The target was a metallo-hydrolase of the M20/M25/M40 family from Exiguobacterium, and the sequence used may represent a single domain of the enzyme. The binding site comprised several β-strands together with the helices and loops around them.

Target sequence: MTADRAGIAAILELMERIPATDFRGTIKLAFSIEEEIGCRGAELMDASFLEDVDAAIVFDRRGTRDIVTGCHVEFDFCETAFGACFEQAGMLSDMPNWRTTRYGGSSDTKLFALRAIPAVNLSVGYLHEHTDFEQVDFAATLETVRLVETLLHHRLLERYFAEQTKNPTLGGYTE

Starting design, a 73-residue minibinder: MAELRAILDRPKKKFRAIIQYGDLDYEEVEEIADNLIEKFEEAGYEVESSLDYDDDDGIEIEIDFDSEEEEEQ

Backbone model:
């Protein structure tokens, strides 16, 4: 299995853990085919599948403990408070160094945001991608699983959306 | 009390998240999908899926973790 399967391993392990959490809701999984077109599954995804989706989580960032919230300074995938939910999940699970970064390049993540679905791309532990020394740090992969498990268990995104409805300015500002 | 009720009365209380990954070949997607669907259906979850092989589509799986299925506890 190559480094591009670290995201799949994380997703499969996460799905194993969700039943034991307090998460209530629907998880949609999308697995796309054919990278060589330059289109991720999000570009070809049926609009009806995305209907009523509140949030997107992409498992395709290299390294460890990155929460990618944008494509450089030109495009945000989500509001700052949305990304902060993932940092909070890190603190709650004794991983306080999960950090948001705007310096990402995942086109799939951008495509969700273009459809008004806030999104992040999470590190899944691969290193030296596109080289003969491509590696996967499975401990990092499991950290990402724990992050999202914690996020869902504490319903942090649901609380984020409830606060947005009640206090519209809260989502774009922190003191 | 009224503020808590307003949060709980949000239309479509079910939170819906999508988890996406690409770069798989055709047989890998089919195998992963079949295993996920079988596992969760055997555990009693509501699972919907589509397999669309019309080119570059993939598989889409929807799993409900609805509390209503758990009220028999």
């Amino acid at each position: 299995m190559t480094a591009d399967r670290a995201g799949i391993a994380a997703i499969l392990e996460l799905m194993e853990r969700i039943p034991a959490t307090d998460f209530r809701g629907t998880i949609k999984l999308a697995f796309s085919i054919e990278e060589e077109i330059g289109c991720r599954g999000a570009e070809l995804m049926d609009a009806s599948f995305l209907e009523d989706v509140d949030a997107a989580i992409v498992f395709d960032r290299r390294g460890t403990r990155d929460i990618v919230t944008g494509c450089h300074v030109e495009f945000d995938f989500c509001e700052t408070a949305f990304g902060a939910c993932f940092e909070q999940a890190g603190m709650l699970s004794d991983m306080p160094n999960w950090r948001t970064t705007r310096y990402g390049g995942s086109s799939d993540t951008k495509l969700f945001a273009l459809r008004a679905i806030p999104a992040v791309n999470l590190s899944v532990g691969y290193l030296h991608e596109h080289t003969d020394f491509e590696q996967v740090d499975f401990a990092a992969t499991l950290e990402t699983v724990r992050l999202v498990e914690t996020l869902l268990h504490h319903r942090l995104l649901e609380r984020y959306f409830a606060e947005q409805t009640k206090n519209p300015t809260l989502g774009g500002y922190t003191e | 009390m009224a503020e808590l009720r307003a949060i709980l009365d949000r239309p479509k209380k079910k939170f819906r998240a999508i988890i996406q990954y690409g770069d798989l070949d055709y047989e890998e997607v089919e195998e992963i999908a079949d295993n996920l669907i079988e596992k969760f259906e055997e555990a009693g979850y509501e699972v919907e899926s589509s397999l669309d092989y019309d080119d570059d589509d993939g598989i889409e799986i929807e799993i409900d973790f609805d509390s209503e299925e758990e009220e028999e506890q």

All structures and effects on binding described here came from computational prediction, not from laboratory experiments. Each variant was made from the current lead, initially the starting design, and compared with it. Mutations always refer to the binder.

## Variant 1: F15A/A17F/I61M

F15A/A17F/I61M was predicted to bind far more weakly than the starting design and was discarded. Binder F15 had packed against target F23, D54, L157, E158 and F161. Binder A17 and I61 had formed backbone hydrogen bonds with the target strand, A17 with T26 and K28, and I61 with L29. The variant could not be placed reliably on the target. Removing an aromatic ring or crowding the paired strands might each have been responsible.

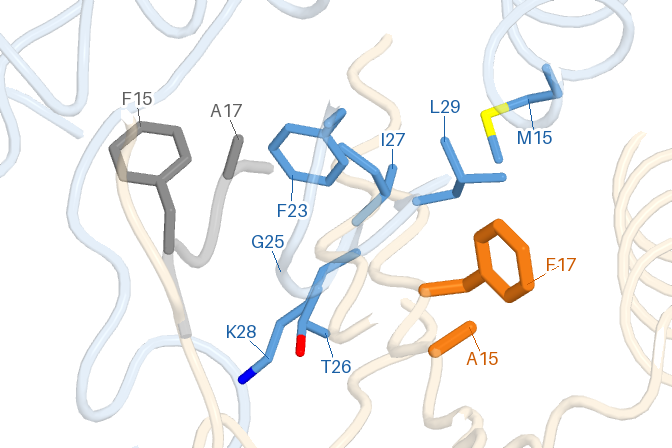
F15A and A17F laid onto the earlier pose near target F23, T26, K28 and L29, with old side chains gray, new ones orange and target residues blue. In every panel, a dashed line is a polar contact in that particular model; the text follows the consensus of the predictions, so the two can differ.

## Variant 2: R16D/E60D

The sequence containing R16D/E60D bound with about the same predicted tightness, so the lead was unchanged. In the binder's first strand, R16 had lain near the like charge of target K28. D16 formed a salt bridge with that lysine but lost packing on target T26 and a backbone hydrogen bond to A55, changes that may have offset one another. Binder D60 packed on target F49, as E60 had.

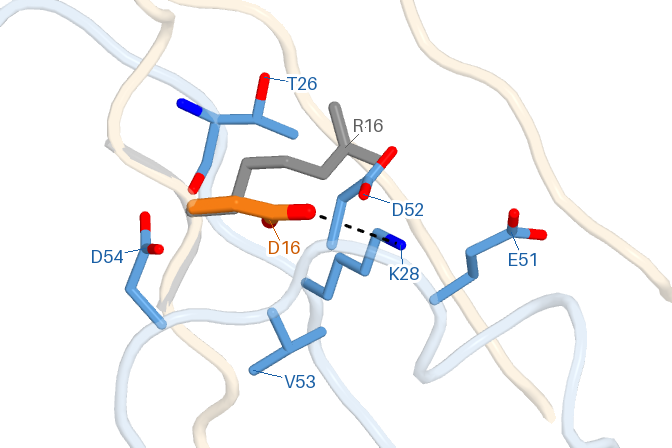
R16D beside target T26, K28, D52, V53 and D54.

## Variant 3: I19A/Y21I

For I19A/Y21I, the computed affinity was similar to that of the lead, and neither mutation was retained. Binder I19 had packed on target I11, L29 and F59, whereas A19 packed only on F31. Binder Y21 had contacted target D4, G7 and I8 and hydrogen-bonded to the backbone of A30 and S32, while I21 kept only the I8 contact. New packing of binder M1 on target D4 and binder I61 on target F31 may have compensated.

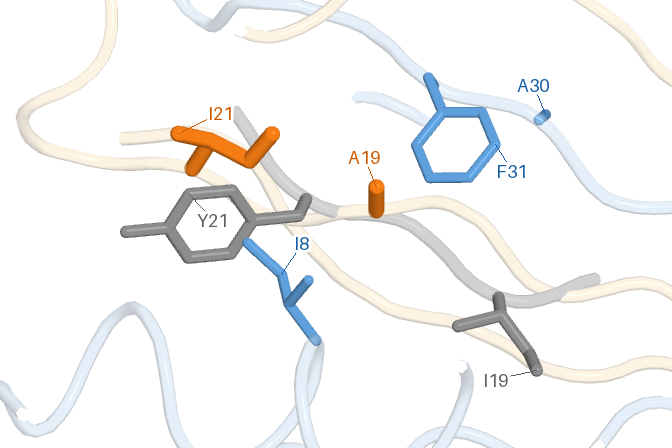
I19A and Y21I near target I8, A30 and F31, with the old binder laid onto the new pose.

## Variant 4: Y45L

Y45L made for a worse binder in the prediction and was set aside. Binder Y45, in a loop, had packed on target P19. Aromatic rings often stack well on proline, and leucine may have been a poor substitute, although the modelled complex was too uncertain to confirm this.

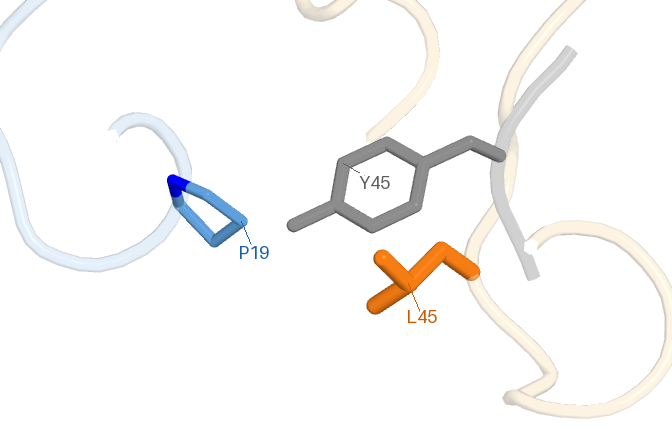
Y45L laid onto the earlier pose beside target P19.

## Variant 5: Y21Q/D23V

Y21Q/D23V was predicted to bind about as strongly as the lead, which stayed in place. The binder adopted a different pose, in which Q21 had none of the tyrosine's contacts and no stable ones of its own. Binder D23 had sat near the acidic target residues D4, E35 and D60, while the neutral V23 packed on target I8. Relief of charge repulsion may have balanced the loss at position 21.

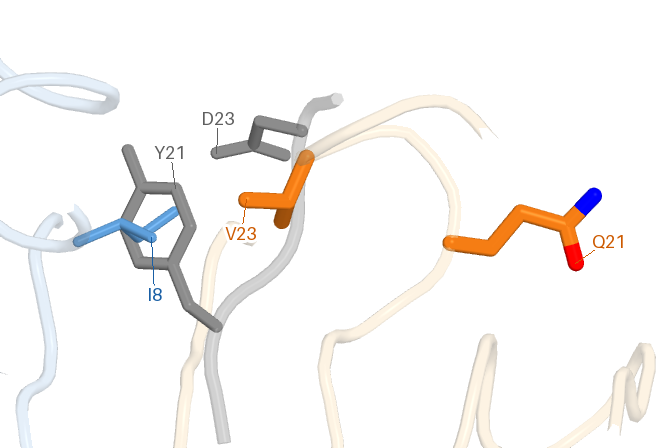
Y21Q and D23V near target I8, with the old binder laid onto the new pose.

## Variant 6: I63L

The sequence containing I63L bound far more loosely in the model and was dropped. Binder I63, in the third strand, had formed a backbone hydrogen bond with target I27, and the variant yielded no dependable complex. That contact alone did not explain so large an effect. One possibility is that β-branched isoleucine, which favors strands more than leucine does, helped hold the backbone in position.

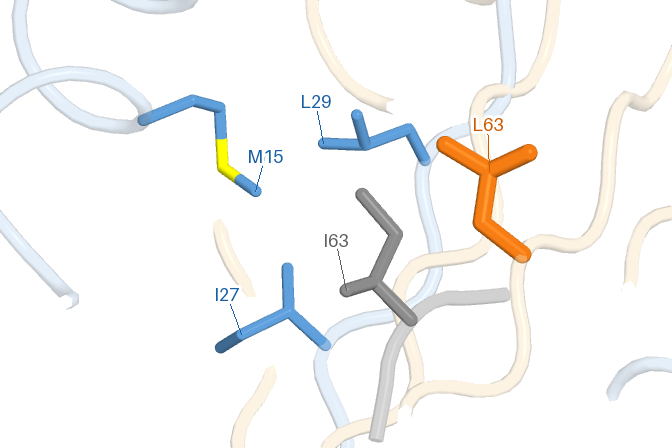
I63L laid onto the earlier pose near target M15, I27 and L29.

## Variant 7: I18M/L24K/D57E

The predicted affinity of I18M/L24K/D57E was lower than that of the lead, and it was not carried forward. Binder I18 had occupied a largely hydrophobic pocket that included target M45, F49, L50, V53, A56 and F112. In the binder's loops, L24 had packed on target I8, and D57 had only grazed target I33 and L44. The variant's placement was uncertain, so the loss could not be traced to any one mutation.

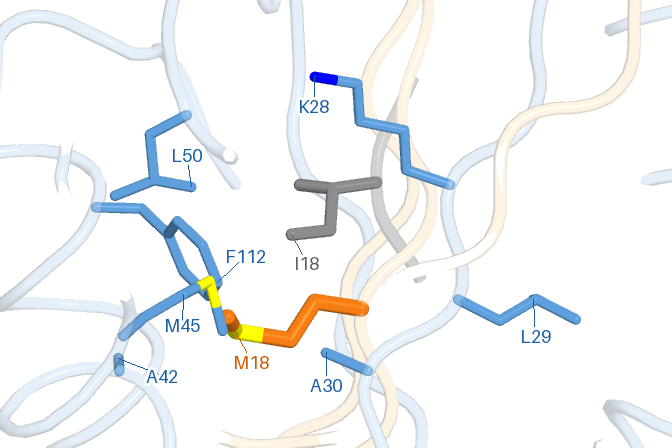
I18M laid onto the earlier pose among target K28, A30, M45, L50 and F112.

## Variant 8: Q20F/D23V

Q20F/D23V gave a better predicted binder and became the current lead. Binder Q20 had hydrogen-bonded to target S32 and D108 and packed on A30 and F112. In a shifted pose, F20 entered a different, hydrophobic environment formed by target I11, L14, M15, I18, I27, L29, I57, F59 and V148. Its backbone paired with target K28 and A30, previously the partners of binder I19, suggesting that the strand had slipped by one residue.

Binder V23 made only slight contact but removed a negative charge from an acidic neighborhood, and binder F15 lost its contacts with target F23 and T26. Burial of the new ring plausibly helped, although Q20F was not tested alone.

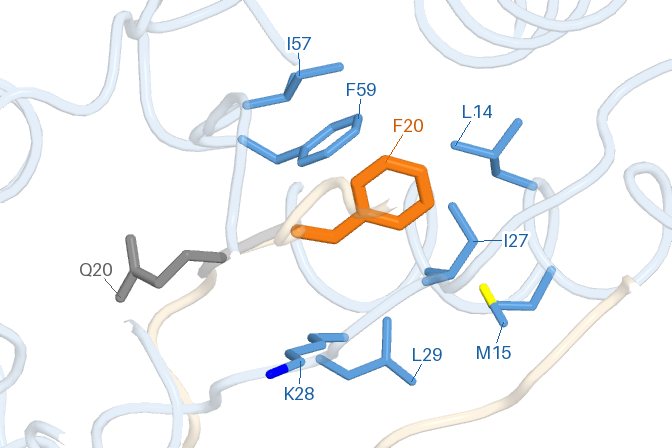
Q20F among target L14, M15, I27, L29, I57 and F59, with the old binder laid onto the new pose.

## Variant 9: R5F/F15P/L24K

R5F/F15P/L24K was predicted to bind more weakly than the current lead and was discarded. Binder position 5 made no persistent contact with either side chain. Binder F15 had packed on target D54, L157, E158 and F161, whereas P15 lay against target R24 and G25 instead. Binder K24 kept the backbone hydrogen bond to target S32 but lost the leucine's packing on I8 and F31. Either loss of hydrophobic contact could have contributed.

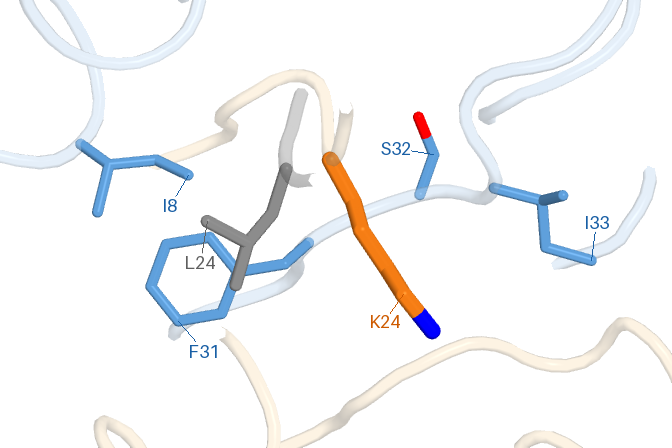
L24K beside target I8, F31, S32 and I33.

## Variant 10: Y21I

The sequence containing Y21I bound more tightly in the model and became the current lead. In the slipped arrangement, binder Y21 had occupied the former site of Q20, hydrogen-bonding to target S32 and D108. The pose now shifted again, with I21 packing on target G7, I8, I11 and F31 and pairing with the backbone of A30 and S32. Binder F15 regained target F23 and T26.

The strand thus appeared to have returned to its original register, with isoleucine suiting the nonpolar surface there. The same mutation had brought no net gain in variant 3, where I19A accompanied it and Q20F/D23V was absent, so its value apparently depended on its neighbors.

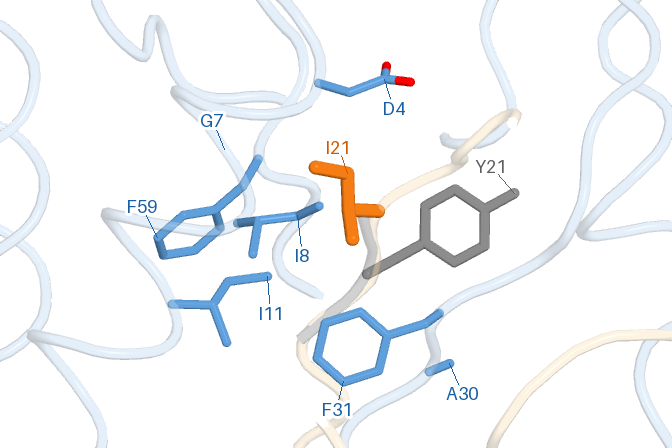
Y21I among target G7, I8, I11, A30 and F31.

## Variant 11: D25Y/F65Y/D66T

For D25Y/F65Y/D66T, the computed affinity was far lower, and the lead was kept. Binder D25 had lacked stable contacts, while Y25 packed on target D4, I33, E34 and E35. Binder Y65 retained the phenylalanine's packing on target M15, I18, P19, F23 and I27 and added a hydrogen bond to the M15 backbone. Binder T66 packed on target G25, which D66 had scarcely reached.

These added contacts did not account for the decline. The pose shifted, however, and binder F15 lost its backbone bond to target T26, so disturbed strand pairing may have been involved.

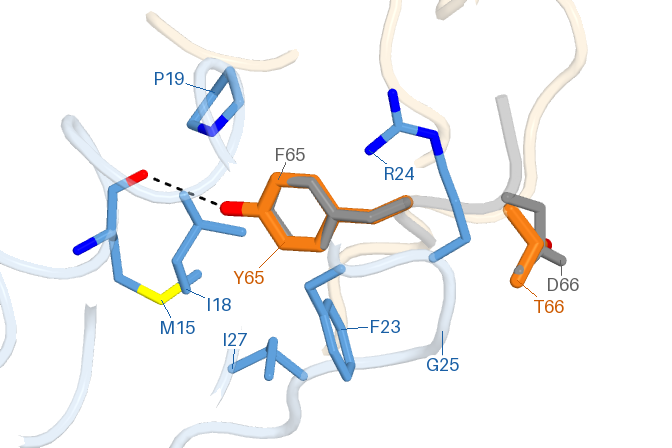
F65Y and D66T near target M15, I18, P19, F23, G25 and I27.

## Variant 12: F65L

F65L produced a worse predicted binder and was not retained. Binder L65, in the loop after the third strand, still packed on target I18 and F23 and reached R24, but it lost M15, P19 and I27. The smaller side chain probably covered too little of this hydrophobic patch.

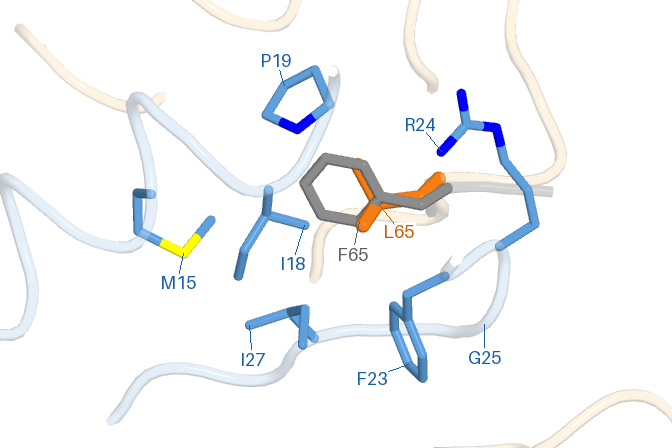
F65L beside target M15, I18, P19, F23, R24 and I27.

## Variant 13: I18L/G22K/D57G

I18L/G22K/D57G was predicted to bind more strongly and became the current lead. Binder L18 packed on target K28, F49, V53, A56 and F112, just as I18 had, and binder G57 preserved the backbone hydrogen bond to target I33. Binder G22 had made only glancing contact, whereas K22 packed on target E34 and formed a salt bridge with D108. Binder V23 also gained packing on target F31. A positive charge among acidic residues was a plausible source of the gain, but no variant isolated it.

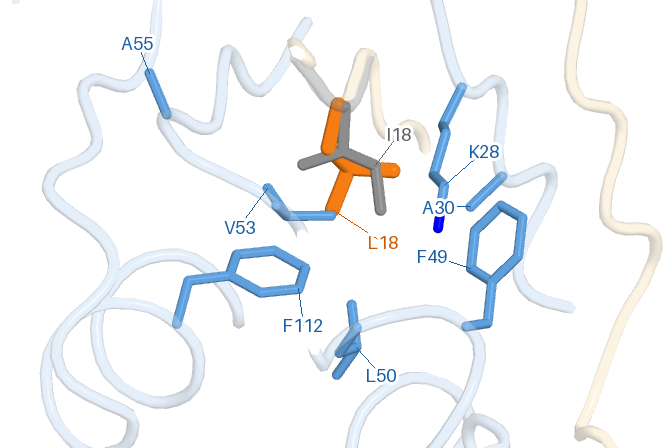
I18L among target K28, F49, V53, A55 and F112.

## Variant 14: F15I/L18Y/E62R

The sequence containing F15I/L18Y/E62R bound far more loosely in the model and was dropped. Binder I15 kept target L157, E158 and F161 but lost F23 and D54. Binder Y18 added packing on target A30, M45 and L50, though it brought bulk and a hydroxyl into a mostly nonpolar pocket. Binder E62 had formed a salt bridge with target K28, while R62 placed a like charge there. The bridge from binder K22 to target D108 also disappeared. Any of these changes could have contributed.

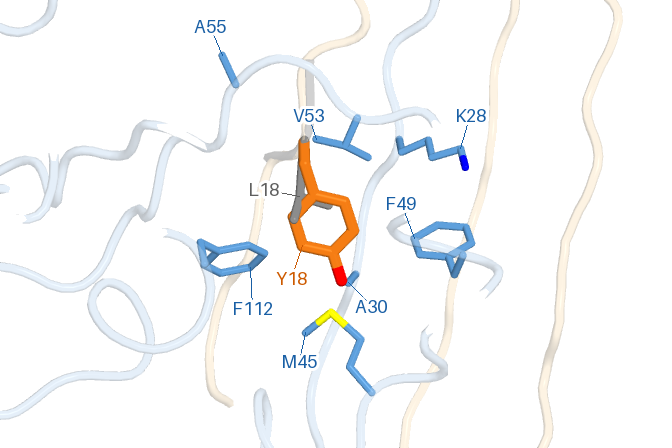
L18Y among target K28, A30, M45, F49, V53 and F112.

## Variant 15: R16Y

The predicted affinity of R16Y was similar to that of the lead, and the mutation was not adopted. Binder R16 had hydrogen-bonded to target T26 and formed a salt bridge with D52, but had also lain near the positive K28. Y16 gave up both polar bonds and the repulsion, packed on all three residues and kept the backbone pairing with target D54. As with R16D, gains and losses appeared to cancel.

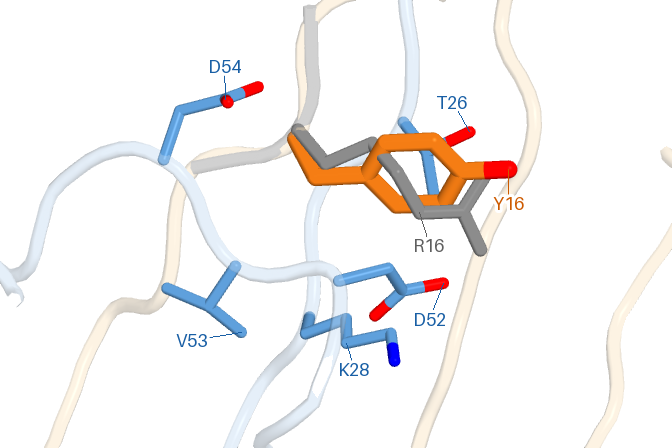
R16Y beside target T26, K28, D52 and D54.

## The final design

The best design was variant 13, which carried I18L/Q20F/Y21I/G22K/D23V/D57G. It was predicted to bind far better than the starting design, and its interface was modelled with confidence.

Final sequence: MAELRAILDRPKKKFRALIFIKVLDYEEVEEIADNLIEKFEEAGYEVESSLDYDDDGGIEIEIDFDSEEEEEQ

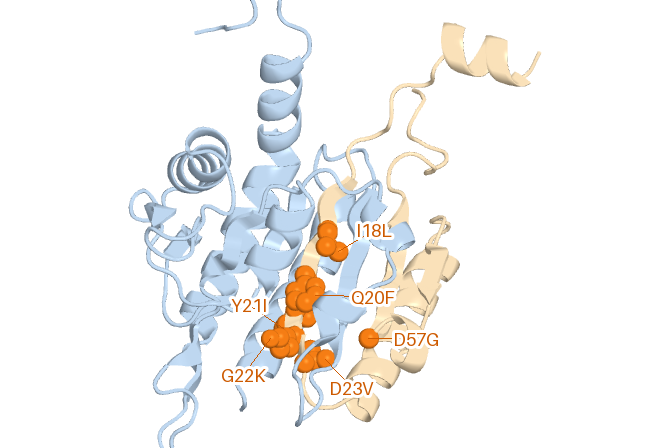
The final complex, with the target pale blue, the binder pale orange and side chains that differ from the start shown as orange spheres.

The predictions favored a binder whose first and third strands paired along both sides of target residues 26 to 33, with the first also pairing with target residues 54 to 59. On the first strand, they favored isoleucine or leucine at position 18, near target F49 and F112, and phenylalanine at 20, which finally lay against target M45, V58 and F112. Small branched hydrophobic residues suited positions 21 and 23, facing target I8 and F31. Lysine at binder position 22 and glutamate at 62 complemented target D108 and K28, while position 16 tolerated varied chemistry.

Binder F65, Y45 and I63 were best preserved, since leucine at any one of them weakened predicted binding. Replacing binder F15, introducing L24K, putting methionine or tyrosine at 18, or reversing the charge at 62 also appeared worth avoiding, although each was tested only alongside other mutations.